The target is a bacterial BrnT family toxin: MQFSSFQWDAGNWPKCGAHGLTKQEIEAVFHAGPGIAPDLKHSASEIRQIAVGRASNGRPVFIAFVLRRIDRMILVRPVSARYMHAKEAKRYETQSSNS

The starting antibody Fv, numbered sequentially within its heavy (H:) and light (L:) chains, is: VH: EVQLVQSGAEVKKPGESLKISCKGSGYNFANYHIGWVRQMPGKGLEWMGIINPFDSATRYSPSFQGQVTISADKSITTAYLQWSSLKASDTAMYYCARIQFELLGSRIDLWGQGTLVTVSS VL: DIVMTQTPLSSPVTLGQPASISCRSSQSLDLLDLNTQLSWLQQRPGQPPRLLIYEASSRFSGVPDRFSGSGAGTDFTLKISRVEAEDVGVYYCMQLKQLTYTFGGGTKVEIK

Backbone model:
């Protein structure tokens, strides 16, 4: 396991759930081994990353997040989460089926 | 086999346009980023920019912003590097590279063979 | 941009002897004080670069164990314990902590 747990506080919740994903759904994406990429559009002083995977209902999701270190723990801090739009989902499904 | 195969060498004149390609095969193309690296004759390596083929987002090195266009067509698993008007100073070897991102870091685990571009009058 | 400085520029080495290449970054390459975003690349004459070492000290698949990397923060070293003829080429350090990625200037390893 590359990370210890999740960081949730008033700074990112309920804001991160604004598009209908629960904390549990977001956390499940990270436990399932999501695709990881830098957020090329939002790089500033704190490095943002994008996780791409599936919610428990099988629908593809995007989750923007940062990593935080507290003591010896690495925490995933989600900052926004949403289901993919139809075009994005189509691209994701096609790529997931390529070997 | 997992590989990046680049288009062949080019001989061009100043002012001409050019689009060179980097085809990925043997892996899920949209799961990895593609970067472009320039090596001028007898010189070191220079980072030009990166593309995410999934959403076509790009980031350029400041020295190359506005000088080149990086694009991808994931339906044919190919990334591109493009000039609208070549200069003699664009003479170089150009490499594409595959970037693997993980939660706690990244690495370039695969390189194309290179495309030599020669621009001379 | 993070500036990467390599020394020496050239490292002539007798076959079977060790070589040591230094790389210094203008800022820390540590991510969360755990992972160091520093890679070492080898470019043999007439070939594309290839990955040798990632995360400062992890050897990439298929790389002989005579290659080792060390360091953290801003100071890094690549060592070749016993230089062989196929080790001739130019070696680059590269930071992958932040875009734009940057390379060191290269160190030419050659047989004397």
């Amino acid at each position: 396991m590359q990370f210890s747990s999740f960081q949730w506080d008033a700074g990112n919740w309920p804001k991160c759930g604004a598009h209908g994903l629960t904390k549990q759904e977001i956390e499940a994406v990270f436990h399932a081994g999501p695709g990881i990429a830098p957020d090329l559009k939002h790089s500033a002083s704190e490095i943002r990353q994008i996780a791409v995977g599936r919610a428990s209902n099988g629908r593809p999701v995007f989750i923007a997040f940062v990593l935080r270190r507290i003591d010896r723990m690495i925490l995933v801090r989600p900052v926004s989460a949403r289901y993919m739009h139809a075009k994005e989902a189509k691209r994701y499904e096609t790529q997931s089926s390529n070997s | 086999e997992v590989q990046l195969v680049q288009s062949g060498a080019e001989v061009k004149k100043p002012g001409e346009s050019l689009k060179i390609s980097c085809k990925g095969s043997g892996y899920n193309f949209a799961n990895y980023h593609i970067g472009w690296v320039r090596q001028m004759p007898g010189k070191g390596l220079e980072w030009m920019g990166i593309i995410n083929p999934f959403d076509s987002a790009t980031r350029y090195s400041p020295s190359f912003q506005g000088q080149v266009t990086i694009s991808a067509d994931k339906s044919i698993t190919t990334a591109y590097l493009q000039w609208s008007s070549l200069k003699a100073s664009d003479t170089a070897m150009y490499y594409c590279a595959r970037i693997q991102f993980e939660l706690l870091g990244s690495r370039i685990d695969l390189w194309g063979q290179g495309t030599l571009v020669t621009v001379s009058s | 941009d993070i500036v990467m400085t390599q020394t020496p520029l050239s490292s002539p080495v007798t076959l079977g002897q060790p070589a040591s290449i230094s790389c210094r970054s203008s800022q820390s390459l540590d991510l969360l004080d755990l992972n160091t975003q520093l890679s070492w690349l080898q470019q043999r004459p007439g070939q594309p670069p290839r990955l040798l070492i990632y995360e400062a000290s992890s050897r990439f698949s298929g790389v002989p164990d005579r290659f080792s990397g060390s360091g953290a923060g801003t100071d890094f070293t690549l060592k070749i314990s016993r230089v062989e003829a196929e080790d001739v080429g130019v070696y680059y350090c590269m930071q992958l902590k932040q875009l734009t990625y940057t390379f060191g200037g290269g160190t030419k390893v050659e047989i004397k």

Every structure shown, and every gain, loss or lack of effect described, is a computational estimate and not a measurement.

The first variant is H:T58I/H:R59L, in CDR-H2. H:Thr58 only grazes Leu40 (target residues carry no prefix), while H:Arg59 lies against Leu40 and hydrogen-bonds to its backbone and to Ser43. The pair is predicted to be harmless but brings no gain, so the starting Fv remains the working design. H:Ile58 stays peripheral, and H:Leu59 keeps the Leu40 contact, where nonpolar packing may offset the lost hydrogen bonds.

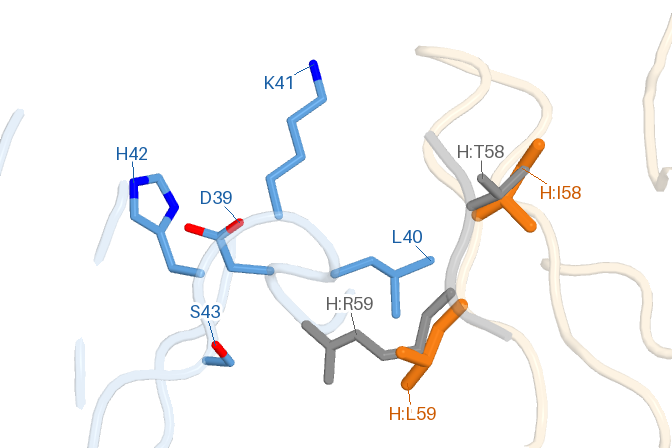
H:T58I/H:R59L beside Asp39 to Ser43, with old side chains gray, new ones orange and target residues blue. In every panel, a dashed line is a polar contact in that particular model; the discussion ignores those that don't recur across predictions.

In H:A30Y/H:F54S/L:D33W, the replaced alanine touches Gln95, the phenylalanine sits among Phe62, Met84, Arg91, Tyr92 and Gln95, and the aspartate forms a salt bridge with Arg69. Predicted affinity decreases sharply. The variant cannot be placed reliably on the target, so its contacts are unknown. Removing both a large hydrophobic group and a charge pair is a plausible cause.

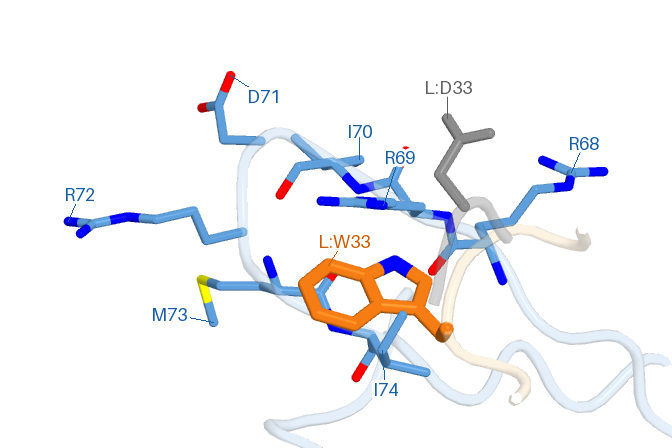
L:D33W laid onto the earlier design's pose, near Arg68 to Ile74.

H:A30I/H:F54L/L:L34V alters the same two heavy-chain sites, along with a CDR-L1 leucine resting on Arg69 and Ile74. This variant ranks better and becomes the working design. H:Ile30 reaches the helical Tyr92 as well as Gln95, H:Leu54 meets Val52 and Phe62, and L:Val34 merely brushes Met1. Elsewhere, H:Leu104 gains Leu67 and H:Lys74 a backbone hydrogen bond with Gln95, while CDR-L1 loses some contact with Arg69. The aliphatic side chains may fit the surface between helix and strands better, although their contributions cannot be separated.

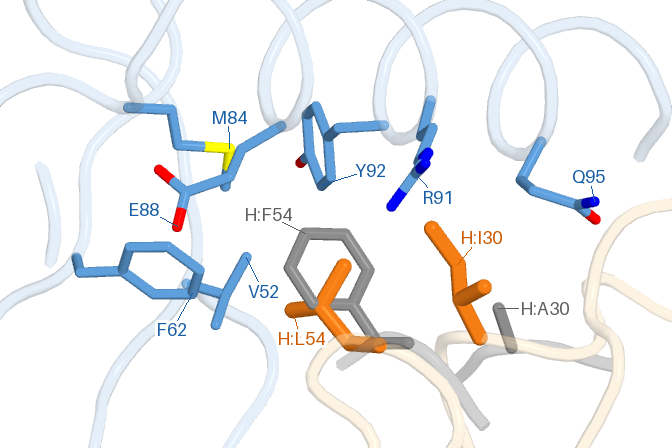
H:A30I/H:F54L with Val52, Phe62, Tyr92 and Gln95.

L:D33E/L:V34L lengthens the acid paired with Arg69 and restores leucine in place of the valine near Met1. The result is a poorer predicted binder. L:Glu33 keeps the salt bridge and L:Leu34 regains Ile74, so the contacts do not explain the loss.

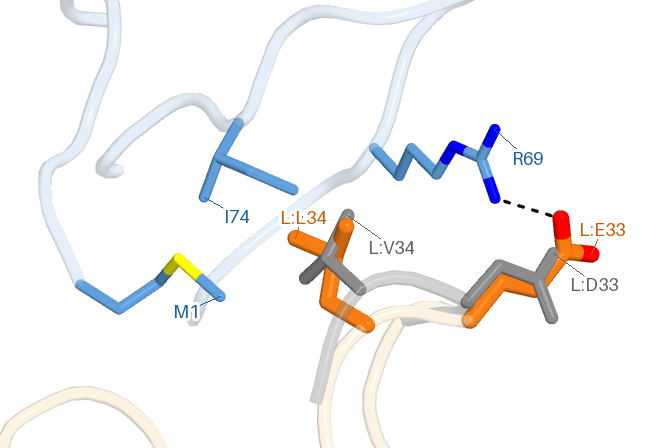
L:D33E/L:V34L with Met1, Arg69 and Ile74.

H:H33N/H:E102K replaces a CDR-H1 histidine lying on the strand residues Ala37 and Pro38, and a CDR-H3 glutamate at the fringe of Ile36 and Gln49. Predicted affinity increases, and both mutations are carried forward. H:Asn33 only skims Ala37, Pro38 and Leu40, and H:Lys102 is as peripheral as its predecessor. Relief of crowding or the altered charge could contribute, but no firm new contact accounts for the gain.

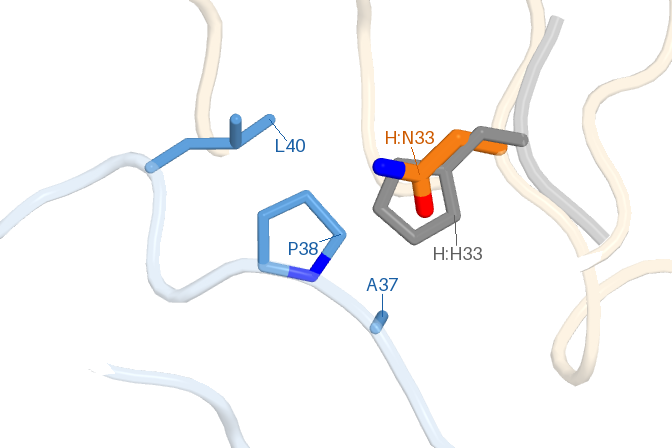
H:H33N with Ala37, Pro38 and Leu40.

H:N52D/L:D33E changes an asparagine loosely adjoining the target's Ala37, Leu40 and Ile50, together with the aspartate that pairs with Arg69. It ranks worse than the working design. The salt bridge persists and H:Asp52 remains in marginal contact, but H:Leu54 loses Val52. A carboxylate may be poorly suited to these nonpolar neighbours; alternatively, the glutamate, now present in two poorer variants, may be too long.

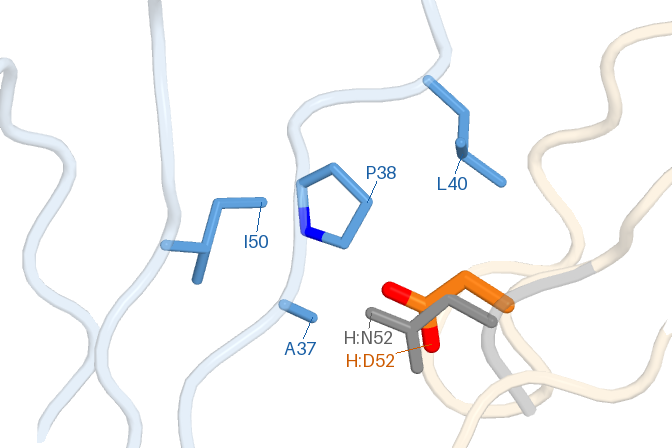
H:N52D with the target's Ala37, Pro38, Leu40 and Ile50.

Within CDR-H1, H:I30Y/H:N31M exchanges the isoleucine on Tyr92 and Gln95 and an asparagine with no stable target contact. The variant is expected to be a stronger binder and is adopted as the working design. H:Tyr30 lies against Arg91, while H:Met31 reaches Val52 and Tyr92. The benefit may come from extending hydrophobic coverage while setting an aromatic ring beside the arginine.

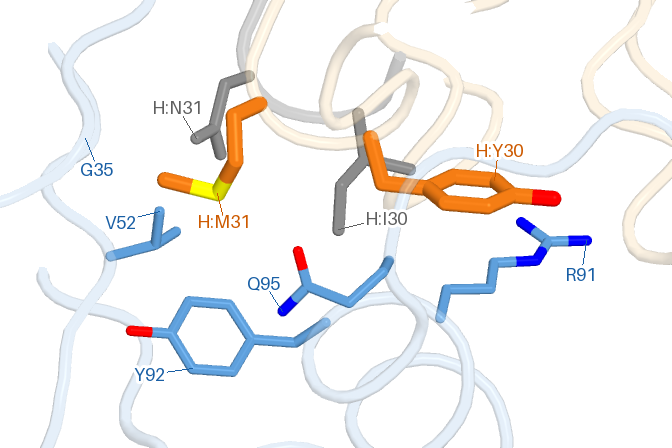
H:I30Y/H:N31M with Val52, Arg91, Tyr92 and Gln95.

H:N28S/L:L31Y involves an asparagine that grazes Ser96 and a leucine that makes no lasting contact. Predicted affinity is essentially unchanged, and neither mutation is kept. H:Ser28 touches Gln95, and L:Tyr31 covers Ile47 and Leu67. Added contact at the rim of an interface, it appears, need not be an advantage.

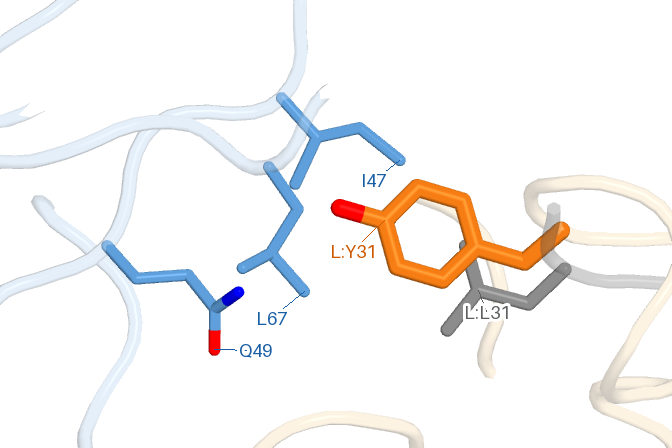
L:L31Y with Ile47, Gln49 and Leu67.

H:K102T/L:L31Y combines the same light-chain mutation with replacement of the lysine bordering Ile36 and Gln49. It ranks level with the working design, which is retained. The tyrosine again meets Ile47 and Leu67, and H:Thr102 remains marginal. H:Asp55 gains Glu88 while H:Leu104 loses Leu67, so the tyrosine may partly substitute for an existing contact.

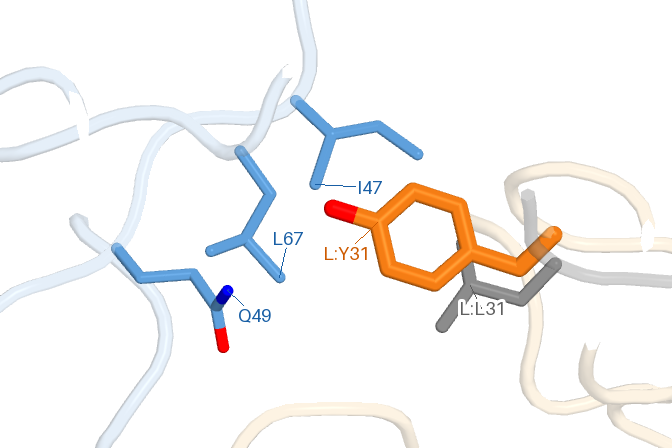
L:L31Y in the H:K102T/L:L31Y variant, beside Ile47, Gln49 and Leu67.

H:N28S/H:D55I/L:L31Y joins the two rim mutations to one at a CDR-H2 aspartate that rests on Phe62. The combination is predicted to be neutral and is set aside. H:Ile55 touches Phe62 and Glu88, and L:Tyr31 packs as before. However, H:Met31 loses Val52 and Tyr92, and H:Tyr30 moves from Arg91 to Tyr92, so gains and losses may cancel.

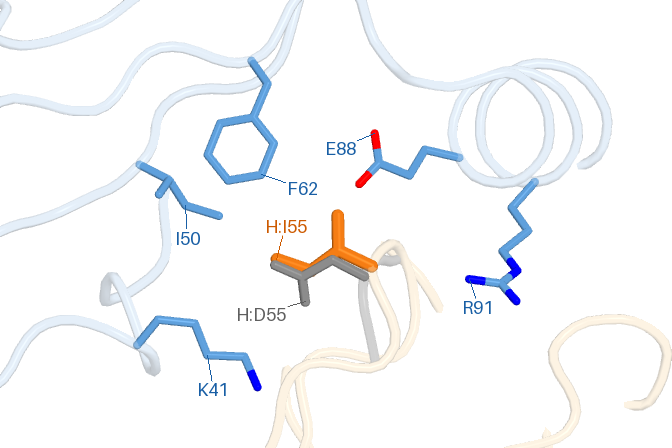
H:D55I with Lys41, Phe62, Glu88 and Arg91.

H:Y30A/H:M31F/H:K102E replaces the tyrosine on Arg91, the methionine on Val52 and Tyr92, and the peripheral lysine. The ranking hardly moves, and the working design stands. H:Ala30 contacts Tyr92, H:Phe31 covers Gly35 and Val52, and the framework residue H:Ile76 takes over from H:Lys74 at Arg91. This patch seems to accept more than one hydrophobic arrangement. H:Glu102 stays at the fringe, and a positive charge there appears dispensable.

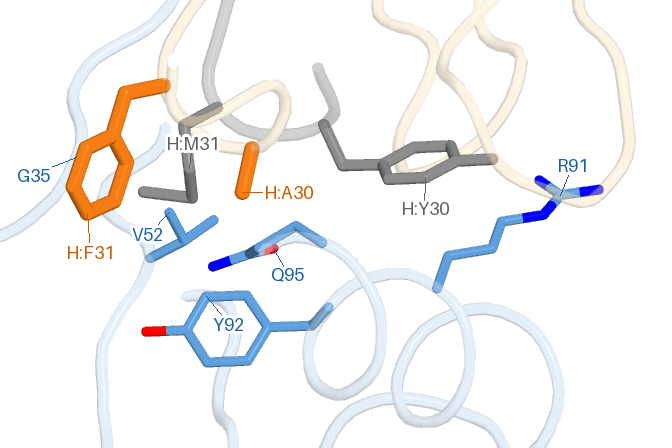
H:Y30A/H:M31F with Gly35, Val52, Arg91 and Tyr92.

In H:I50R/H:K102H/L:L31M, only the CDR-H2 isoleucine has a firm partner beforehand, the loop residue Leu40. This variant is expected to be a weaker binder. H:Arg50 still meets Leu40, and the other new residues remain marginal or out of contact. H:Arg59 and CDR-H3 gain some contacts, but H:Leu54 loses Tyr92 and its backbone hydrogen bond to Arg91, and H:Asp55 leaves Phe62. A long, charged side chain beside Leu40 may displace CDR-H2 from the helix.

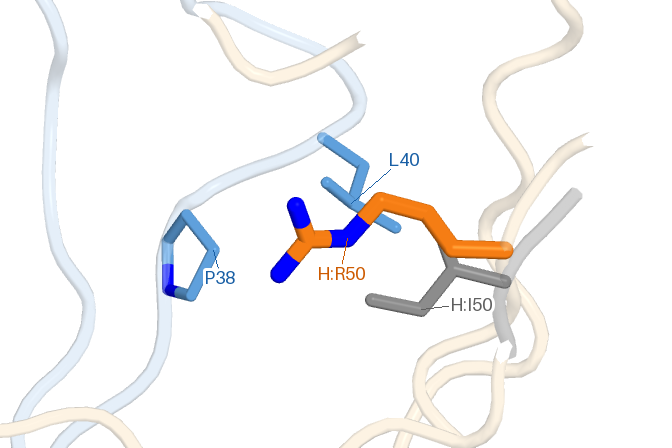
H:I50R with Pro38 and Leu40.

H:F29Y/H:L103V modifies a phenylalanine without a steady partner and shortens the CDR-H3 leucine lodged against Phe3, Phe65 and Leu67. Predicted affinity stays about the same, and the pair is not retained. H:Tyr29 gains packing and a backbone hydrogen bond with Gln95. H:Val103 trades Phe65 for Phe30 and adds a backbone hydrogen bond with Gln49, while contacts with Val52, Tyr92 and Phe62 are lost elsewhere and others form. Valine probably preserves the nonpolar character that this site favors.

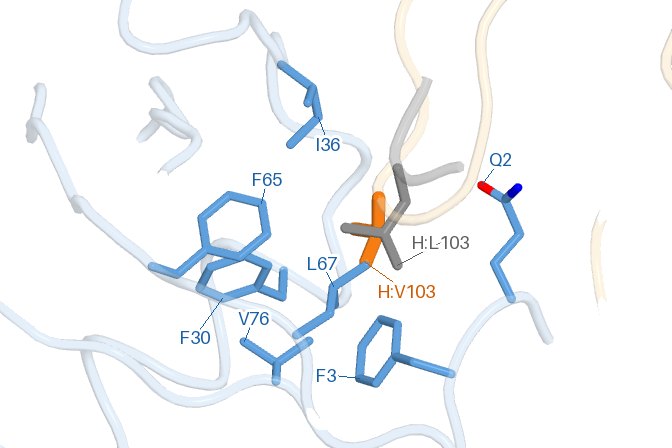
H:L103V with Phe3, Phe30, Phe65 and Leu67.

H:G26L/H:F101M alters a CDR-H1 glycine that does not engage the target and the CDR-H3 phenylalanine spanning Ile36, Ala37 and Pro38. It ranks far worse. H:Leu26 makes no stable contact, H:Met101 keeps the same partners and adds Gln49, and H:Met31 loses Val52 and Tyr92. These changes explain the size of the drop poorly. A flat ring may suit the strand better than a flexible chain, or CDR-H1 may need the backbone freedom of glycine.

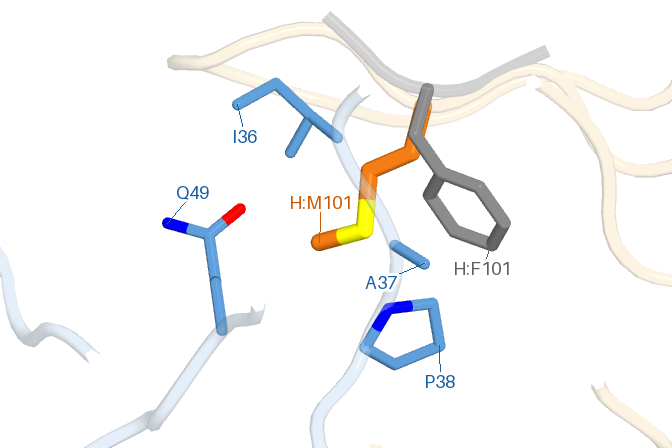
H:F101M with Ile36, Ala37, Pro38 and Gln49.

H:I50W/H:R59V changes two residues that lie against Leu40, of which the arginine also hydrogen-bonds to the backbone of Asp39, Leu40 and His42. The variant is a much poorer predicted binder. Both new side chains touch Leu40, and H:Trp50 adds Pro38, but the arginine's hydrogen bonds disappear and H:Leu54 loses Tyr92 and its bond to Arg91. Because H:R59L was tolerated earlier, and the variant containing H:I50R disturbs H:Leu54 in the same way, excess bulk at H:50 is a reasonable suspect, though it is never tested alone.

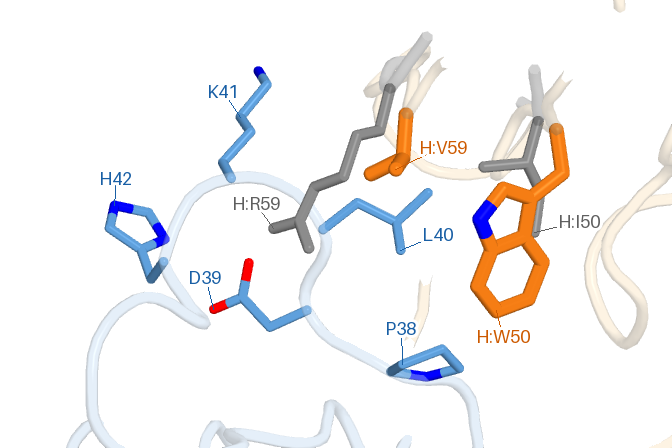
H:I50W/H:R59V beside Pro38 to His42.

The best design overall is the working design established by H:I30Y/H:N31M. It differs from the start by H:A30Y/H:N31M/H:H33N/H:F54L/H:E102K/L:L34V and ranks far better, with an interface predicted at moderate confidence. Its sequence is: VH: EVQLVQSGAEVKKPGESLKISCKGSGYNFYMYNIGWVRQMPGKGLEWMGIINPLDSATRYSPSFQGQVTISADKSITTAYLQWSSLKASDTAMYYCARIQFKLLGSRIDLWGQGTLVTVSS VL: DIVMTQTPLSSPVTLGQPASISCRSSQSLDLLDVNTQLSWLQQRPGQPPRLLIYEASSRFSGVPDRFSGSGAGTDFTLKISRVEAEDVGVYYCMQLKQLTYTFGGGTKVEIK

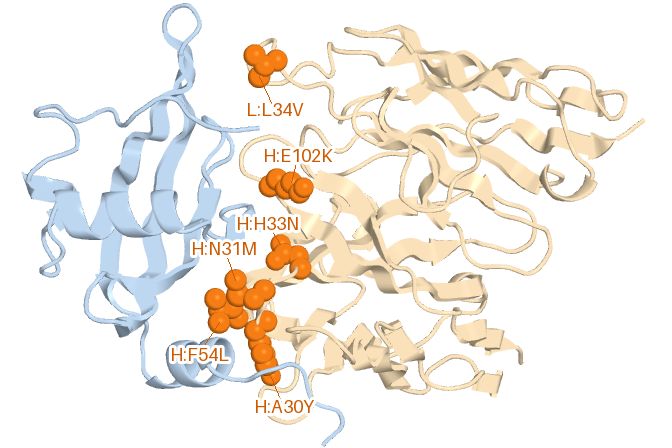
The final complex, with the target pale blue, the binder pale orange and side chains that differ from the start as orange spheres.

The predictions favor a largely hydrophobic interface with closely fitted side chains. Around Val52 and the helix bearing Arg91 and Tyr92, they favor leucine at H:54 and nonpolar or aromatic residues at H:30 and H:31. Along Ile36 to His42, the preferred combination is H:Phe101, a compact H:Asn33, H:Ile50 against Leu40, and H:Arg59 bonding to the loop backbone, although leucine is tolerated at H:59 in the starting background. Aliphatic residues at H:103 and H:104 cover the patch around Phe3 and Leu67. In the light chain, L:Leu32 rests on Leu67, Arg69 and Ile74, and the short acid L:Asp33 pairs with Arg69.

H:28, H:102 and L:31 appear permissive. The changes to avoid, with the caution that each was tried only in combination, are bulky or charged residues at H:50, an acid at H:52, serine at H:54, larger replacements for L:Asp33, and the joint loss of H:Gly26 and H:Phe101. Preserving the fit of the existing contacts is predicted to matter more than adding new ones at the rim.